Designing a nanobody against bis(5'-nucleosyl)-tetraphosphatase

The target is an asymmetrical bis(5'-nucleosyl)-tetraphosphatase from the Patescibacteria group, and the binder is a 114-residue nanobody.

Target sequence: MRKIISAGVIIFRRTREGLKFLLLYHGRNYWNFPKGKIEAGERSWQSALREVREETGLKASELKFIENFKAYERFMFRHGKERVFKIVILYLAETKQPRIAVSWEHEGYGWFTYNEAKKVLSQYHENTKILTTAYDFLKKK

Starting binder: QVQLVESGGGLVQAGGSLRLSCAASGSISDIILRGWYRQAPGKQRELVAAILIDGFTVYADSVKGRFTLSRDNAKNTVYLQMNSLKPEDTAVYYCNVGLVDEYWGQGTQVTVSS

Predicted structure:
């Protein structure tokens, strides 16, 4: 069994309609948070920032990270005959920049309220659970 | 800096049991994932079992149902209970902690005779 580590960021905005969360569209009704594989020599927060820049165009200066928040997306899959254990380390950050420049690898993006994001992520219990954890964390601040 | 102390390896007959222990000390605030790898002669090191800080556990297919990973958070120790041991379980077993910044034990030999 092999282990793969990725890092990403749950990105939100404060709007008149409340909190809105950024999701990227990968096609085939698949939405998720911006994330990617940690490269050699990177800390997880460095990888998260790099992947956000590459996938969304958001600069580090446009992100305000929420202290004391980390979440972990985890799942198992097969690649050939080998099982792969994958972990995604997710940070939480606010932006005031509504415009996203999606990378060529993504078909679009959206800003979703909590209830909208729950519906969009409903195929993946792990992602819905992570969204709820982030939302609840932000409400207690 | 994290230090790892492994114990519990040895020689056992096929069908027997061993319990491995890994105690962690030092700056342990960043220990998110704890687990065991093994390396048989001439093979690559493989993940055997791991436990995440929230209790989520994974096992390699070859050990599932025979090995049980547990922890004692008060002692900063993880245990690998190995039951129904087979000769193909013969390897050096390494304790591993962390996600990105990983720490490794020195290894403990497990030898299963037929």
């Amino acid at each position: 069994m092999r282990k793969i580590i990725s890092a990403g960021v749950i990105i939100f905005r404060r709007t008149r309609e409340g909190l809105k969360f950024l999701l990227l569209y990968h096609g085939r009704n698949y939405w998720n948070f911006p994330k990617g594989k940690i490269e050699a020599g990177e800390r997880s927060w460095q990888s998260a920032l790099r992947e956000v820049r590459e996938e969304t165009g958001l600069k580090a200066s446009e992100l305000k990270f929420i202290e004391n928040f980390k979440a972990y997306e985890r799942f198992m899959f097969r690649h050939g005959k080998e099982r792969v254990f994958k972990i995604v380390i997710l940070y939480l950050a606010e932006t005031k920049q509504p415009r996203i420049a999606v990378s060529w690898e993504h078909e679009g993006y959206g800003w979703f309220t909590y209830n909208e994001a729950k519906k969009v992520l409903s195929q993946y219990h792990e992602n819905t659970k992570i969204l709820t954890t982030a939302y609840d964390f932000l409400k207690k601040k | 800096q994290v230090q790892l102390v492994e114990s519990g390896g040895g020689l056992v007959q096929a069908g027997g049991s061993l319990r491995l222990s890994c105690a962690a000390s030092g700056s342990i605030s960043d220990i998110i994932l704890r687990g065991w790898y093994r390396q048989a002669p001439g093979k690559q090191r493989e993940l055997v079992a791991a436990i995440l800080i929230d209790g989520f556990t994974v096992y390699a297919d070859s050990v599932k149902g025979r090995f049980t990973l547990s922890r004692d958070n008060a002692k900063n120790t993880v245990y690998l209970q190995m039951n129904s041991l087979k000769p193909e379980d013969t390897a050096v077993y390494y304790c591993n902690v962390g996600l990105v910044d990983e720490y490794w034990g020195q290894g403990t030999q497990v030898t299963v005779s037929s």

The site spans several target strands, nearby loops and the edge of a helix. It mixes hydrophobic residues, such as I5, Y72, F85 and I87, with basic ones, such as K3, R43, R74 and R83. Numbering is sequential along each chain, with no antibody scheme, and CDR1 to CDR3 are the nanobody's binding loops.

All structures and binding outcomes here are computed rather than measured. Each round alters the current lead, initially the starting binder, and is compared with it.

1. Problem: Will the target be bound less tightly after V to L at position 58 and D to S at position 101? Solution: Yes, far less tightly, by prediction. V58, in CDR2, rests against target M1, M76 and F85, while D101, in CDR3, grazes target R43. The variant cannot be placed reliably and is dropped. Leucine may crowd its neighbours, but the paired substitutions cannot be judged separately.

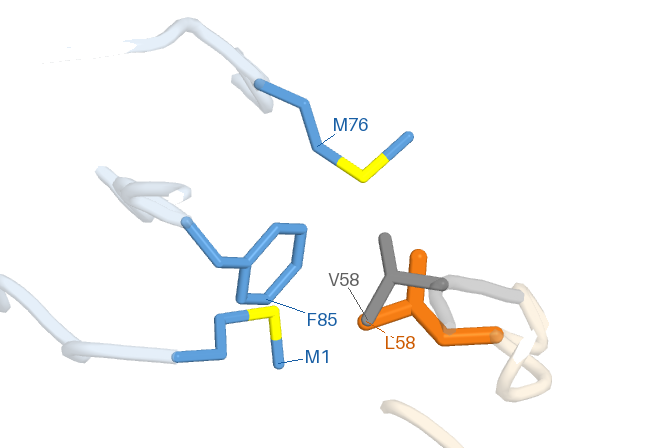
V to L at position 58 near target M1, M76 and F85, with the old side chain gray, the new one orange and target residues blue. Throughout, dashed lines are the polar contacts of just the one model drawn; the description keeps to bonds found in a majority of the models.

2. Problem: What is your call on V to G at position 58: keep, cut or indifferent? Solution: Keep; predicted binding improves, making this the current lead. Glycine only brushes target M1, M76 and F85. Binder A50 and L33 now reach F85, and binder L52 replaces L33 against target I87. Removing the side chain may let the surrounding surface settle closer.

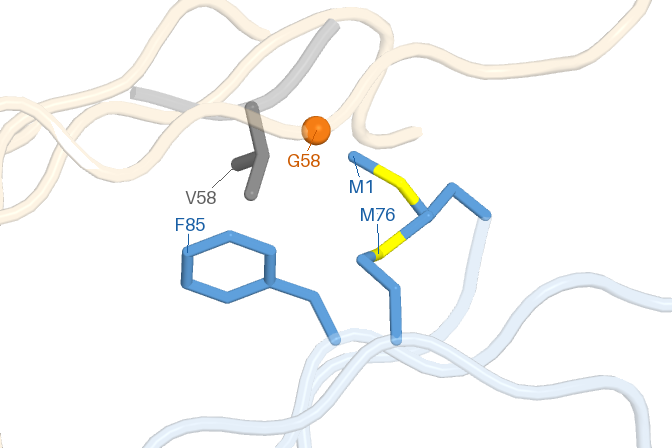
V to G at position 58, with target M1, M76 and F85.

3. Problem: If you try D to P at position 54, what outcome would you anticipate? Solution: A steep predicted decline, so the lead stands. D54, in CDR2, forms a salt bridge with target R74, and the variant has no dependable placement. Proline removes the charge and constrains the backbone, and either could be responsible.

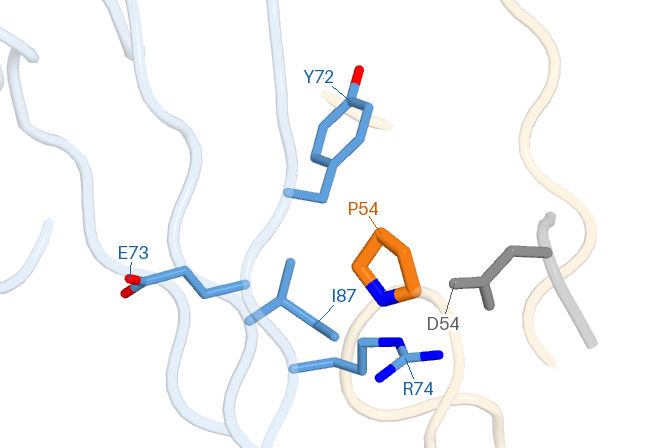
D to P at position 54, overlaid beside target Y72, R74 and I87.

4. Problem: Would one expect the variant with T to L at position 57 to bind less well than the current lead? Solution: Yes, weaker binding is expected, and it is discarded. T57, in CDR2, skims target M76 and F85, and leucine skims only F85. Binder L33 regains target I87, but binder F56 loses F75 and binder L99 loses Y72 and I87. The larger side chain seems to disturb packing without adding any itself.

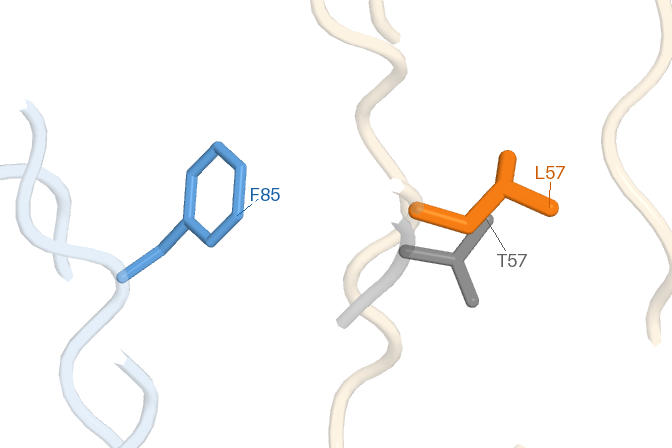
T to L at position 57, with target F85.

5. Problem: Do I to V at position 53 and L to F at position 99 make a better binder? Solution: Yes, in the prediction, and both enter the current lead. In CDR2, V53 meets target Y72, where isoleucine had no stable contact. In CDR3, F99 keeps target I5 and I89 and trades Y72 and I87 for I38 and S44. Binder D30 gains a salt bridge to target R43, while binder E102 loses one to K3. An aromatic ring plausibly suits this hydrophobic patch, though neither substitution earns the credit alone.

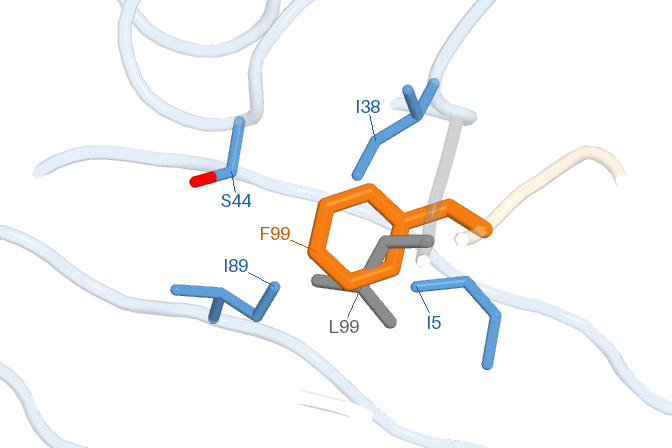
L to F at position 99, overlaid beside target I5, I38, S44 and I89.

6. Problem: Do L to R at position 52 and F to I at position 99 hurt binding? Solution: Yes, predicted binding suffers badly, and both are rejected. L52, in CDR2, lies against target Y72, R74 and I87, and F99 covers the patch around target I5. No convincing complex emerges. Arginine could be repelled by R74, and isoleucine could underfill the ring's space, but their effects are entangled.

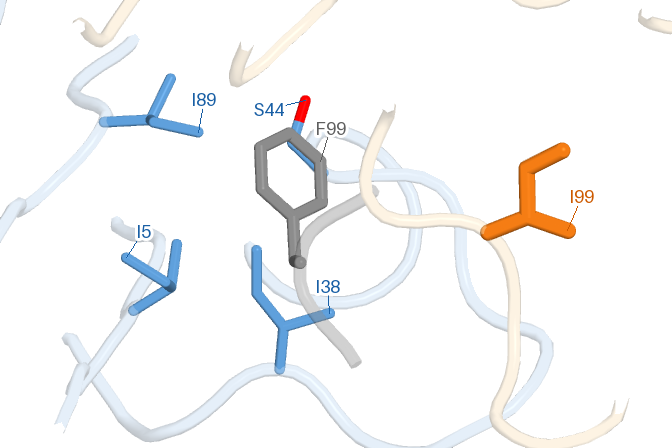
F to I at position 99, overlaid beside target I5, I38, S44 and I89.

7. Problem: Will the target be held less tightly after T to I at position 57? Solution: Yes, much less tightly in the model, so threonine stays. Its faint contact with target F85 disappears. Binder F56 loses target F75 and M76, and framework L47 loses K3, although binder E102 regains its K3 salt bridge. As with leucine, a larger hydrophobic residue here appears to unsettle neighbouring F56.

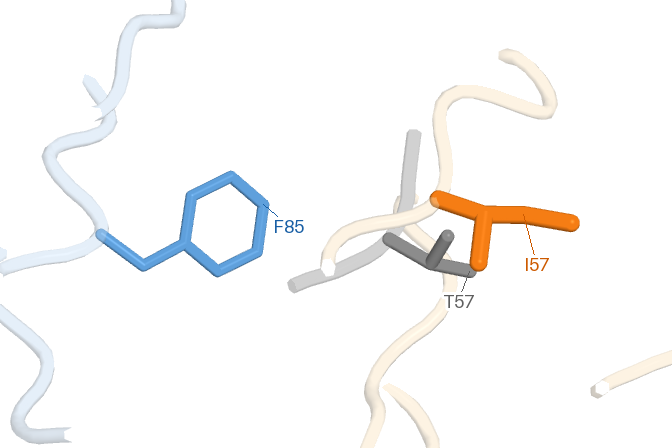
T to I at position 57, with target F85.

8. Problem: Keep, cut or indifferent: F to Y at position 56, N to L at 96, F to H at 99 and E to I at 102? Solution: Cut; predicted binding worsens greatly. F56, in CDR2, lies among target R74, F75, M76, F85 and I87. In CDR3, N96 hydrogen-bonds to target K3, F99 covers its hydrophobic patch, and E102 has no lasting partner. The variant's position is uncertain. Making both rings more polar and removing the hydrogen bond could each be costly, but no single cause is isolated.

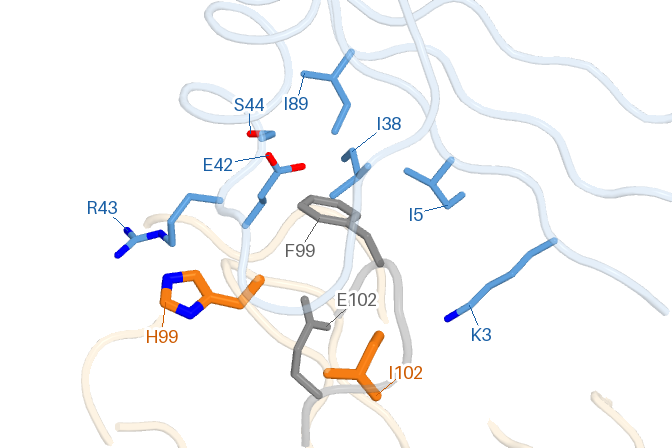
F to H at position 99 and E to I at 102, overlaid beside target residues including K3, I5, I38 and R43.

9. Problem: What would you anticipate from V to D at position 100? Solution: A predicted improvement, which becomes the current lead. Valine, in CDR3, rests on target E39 and A40. Aspartate instead lies against R43 and S44, hydrogen-bonding to the side chain and backbone of S44. Binder D101 takes over the R43 salt bridge from D30, and F99 gains target I87. A carboxylate likely suits the hydrogen-bond donors at this helix edge.

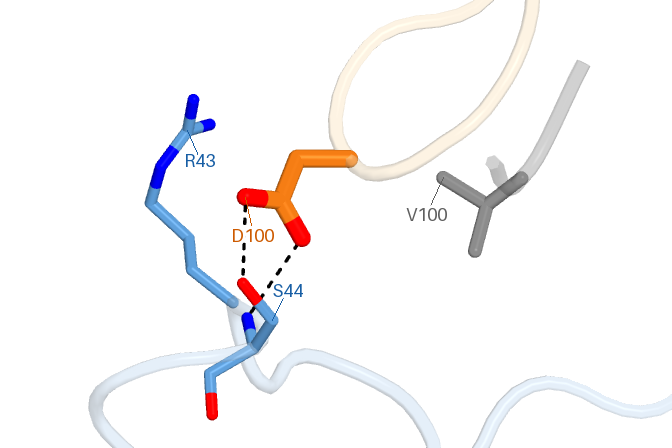
V to D at position 100, overlaid beside target R43 and S44.

10. Problem: Would one expect L to V at position 33 to weaken binding? Solution: No, comparable binding is expected, and the lead is unchanged. L33, in CDR1, presses against target K3 and F85. The shorter valine only grazes these and I87, and binder F99 loses target I87. The leucine's extra reach seems dispensable.

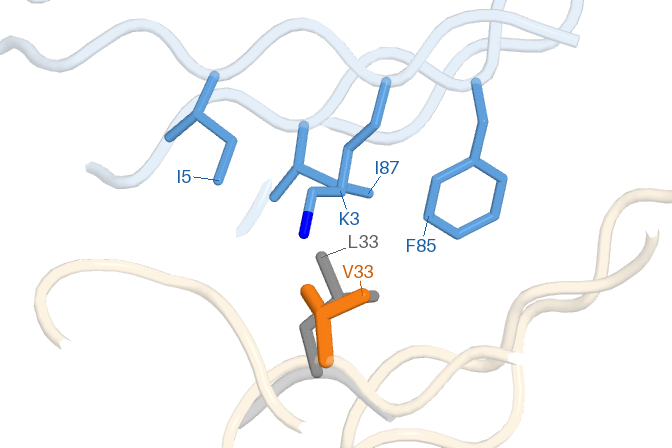
L to V at position 33, with target K3, I5, F85 and I87.

11. Problem: Does D to P at position 101 make a better binder? Solution: No, a worse one by prediction, so D101 remains. Its salt bridge with target R43 dwindles to a glancing contact. Binder D100 picks up that bridge, and F99 exchanges target I87 for I38. Since R43 still has a partner, proline's restriction of CDR3 may matter alongside the lost charge.

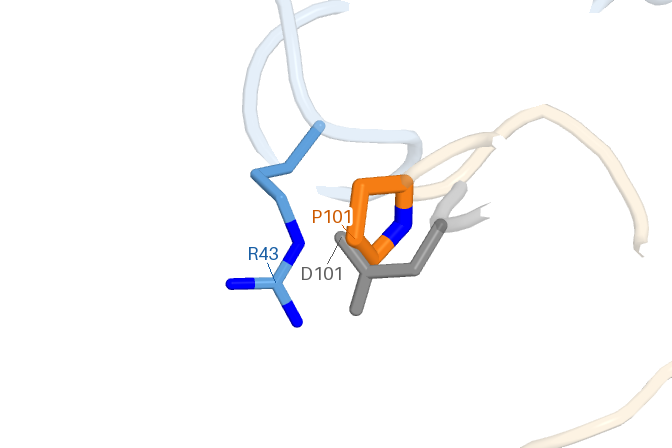
D to P at position 101, with target R43.

12. Problem: Does A to K at position 50 hurt binding? Solution: Yes, severely in the model, and alanine is retained. A50, in CDR2, sits against target F85, and the lysine variant finds no trustworthy fit. A long, positive side chain probably lacks room here and may be repelled by target K3.

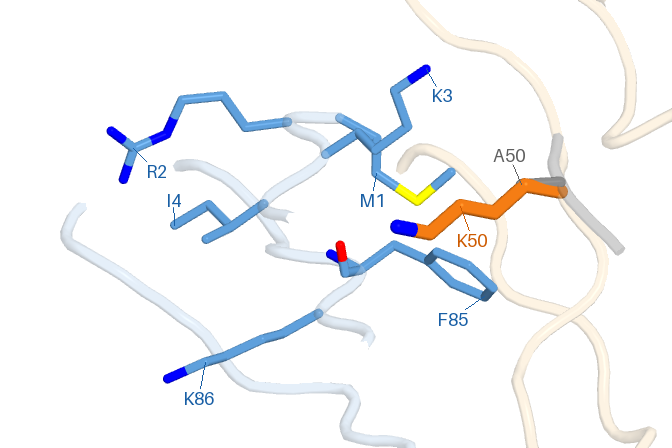
A to K at position 50, overlaid beside target residues including M1, K3 and F85.

13. Problem: Will the target be bound less tightly after G to N at position 98? Solution: No, about equally tightly by prediction, so the lead stands. G98, in CDR3, brushes target K3 and I5, and asparagine brushes only K3. Binder L47 gains target K3 while F99 loses I87. The added amide seems tolerated but finds no useful partner.

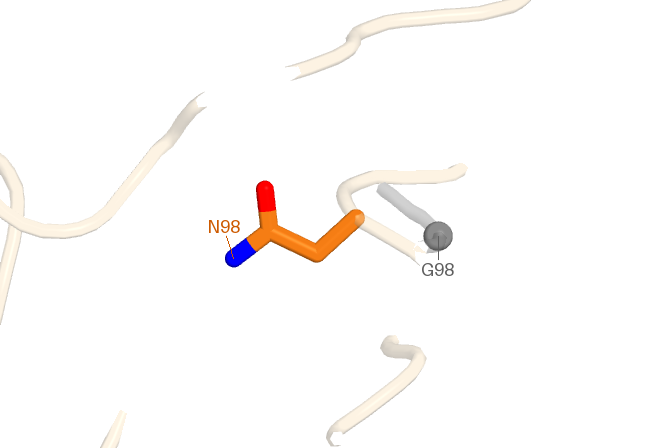
Close-up of G to N at position 98, with no target residue near enough to draw.

14. Problem: What is your call on I to D at position 32 with D to V at position 100? Solution: Indifferent; predicted binding is flat, and the pair is not adopted. I32, in CDR1, leans on target Y72. Aspartate preserves that contact, adding a hydrogen bond to Y72 and a salt bridge with K70. V100 touches target I38 but gives up the S44 hydrogen bonds, and binder D101 loses its R43 bridge. The polar gains and losses may cancel.

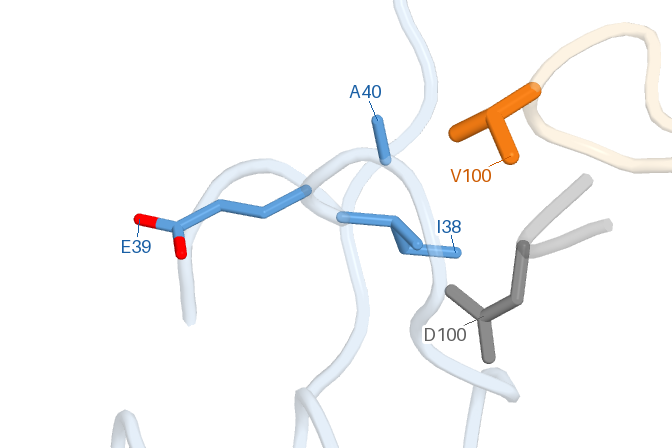
D to V at position 100, overlaid beside target I38, E39 and A40.

15. Problem: What would you anticipate from I to D at position 32, L to V at 33, V to I at 53 and D to V at 100? Solution: A predicted improvement, and all four enter the current lead. D32 again bonds with target K70 and Y72, and also reaches I89. Residue 33 moves from target K3 and F85 to I5 and I87, while I53 keeps Y72. V100 returns to target E39 and A40, and binder D30 takes over the S44 hydrogen bonds, though D101 loses its R43 bridge. Rounds 10 and 14 tested parts of this set without gain, so the benefit may come from the combination or from I53, which is never tested alone.

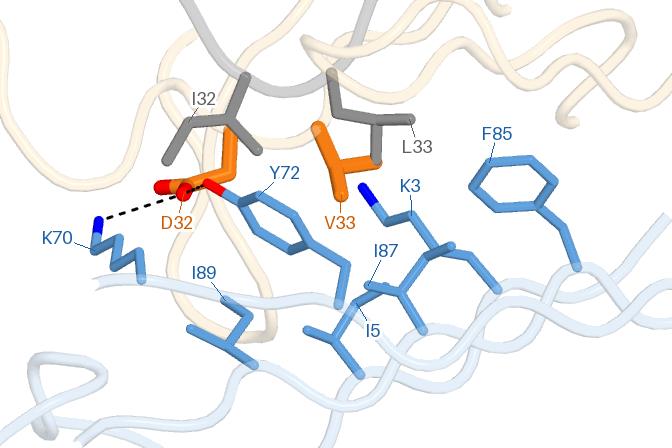
L to V at position 33 and I to D at 32, with target residues including I5, K70, Y72 and I87.

16. Problem: Would one expect S to Q at position 29 with D to S at position 54 to bind less well? Solution: Yes, far weaker binding is expected, and neither is kept. S29, in CDR1, hydrogen-bonds to target R43, but glutamine makes no steady contact. S54 merely skims target R74, losing the salt bridge. Together with round 3, this suggests that the acid at 54 matters, although the change at 29 may share the blame.

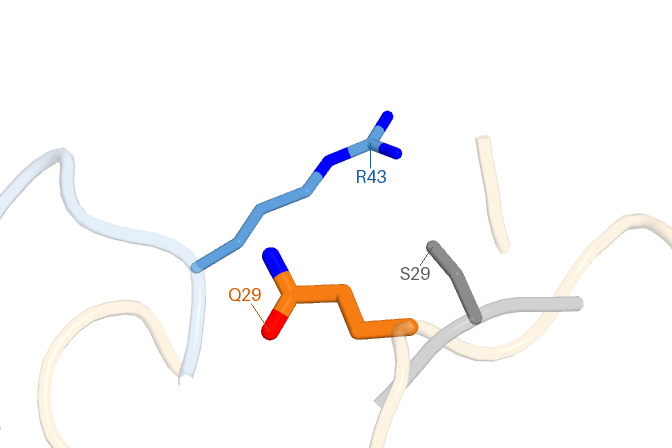
S to Q at position 29, with target R43.

17. Problem: Does L to I at position 52 make a better binder? Solution: No, the prediction is worse, and leucine stays. Isoleucine keeps target Y72, R74 and I87 and adds F85. However, binder D30 loses its hydrogen bonds to target S44, and V33 loses I87. Branching closer to the backbone may shift the binder enough to spoil distant contacts.

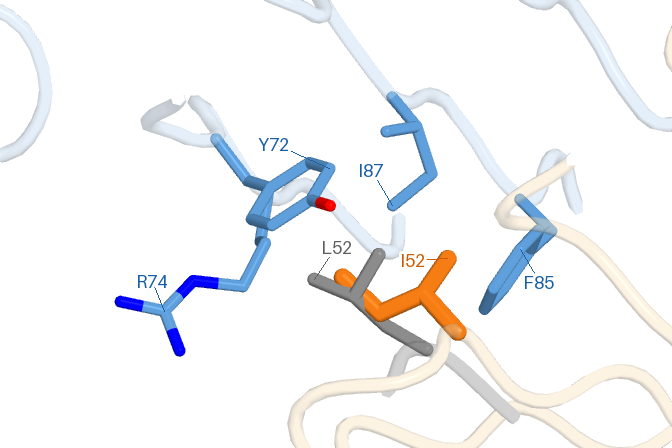
L to I at position 52, with target Y72, R74, F85 and I87.

The best design is the lead from round 15, with a confidently modelled interface and far better predicted binding than the start. Its net substitutions are I to D at position 32, L to V at 33, V to G at 58 and L to F at 99.

Final binder: QVQLVESGGGLVQAGGSLRLSCAASGSISDIDVRGWYRQAPGKQRELVAAILIDGFTGYADSVKGRFTLSRDNAKNTVYLQMNSLKPEDTAVYYCNVGFVDEYWGQGTQVTVSS

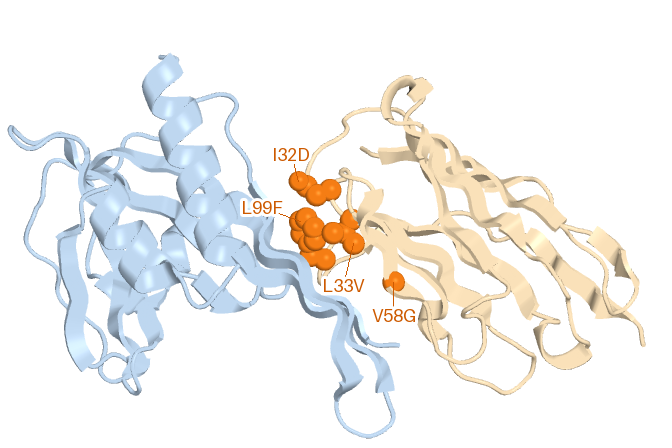
The final complex, with the target pale blue, the binder pale orange and side chains that differ from the start as orange spheres.

The predictions favor a hydrophobic centre with closely fitted side chains. Binder F99 covers target I5, I38 and I89, V33 meets I5 and I87, and L52 and F56 lie around R74 and I87. Small residues suit the area by target F85: alanine at 50, threonine at 57 and glycine at 58.

Around that centre, they favor acids facing the target's basic residues: binder D54 with R74, D32 with K70, D30 with R43, E102 with K3, and framework D61 with R78 and R83. The last is present throughout but never tested. Target S44 appears to welcome an aspartate, supplied from either position 30 or 100.

The models disfavor larger hydrophobic residues at 57, lysine at 50, isoleucine at 52 and proline at 54 or 101. Arginine at 52, leucine at 58 and replacements for the rings at 56 and 99 also warrant caution, though they fare poorly only alongside other substitutions.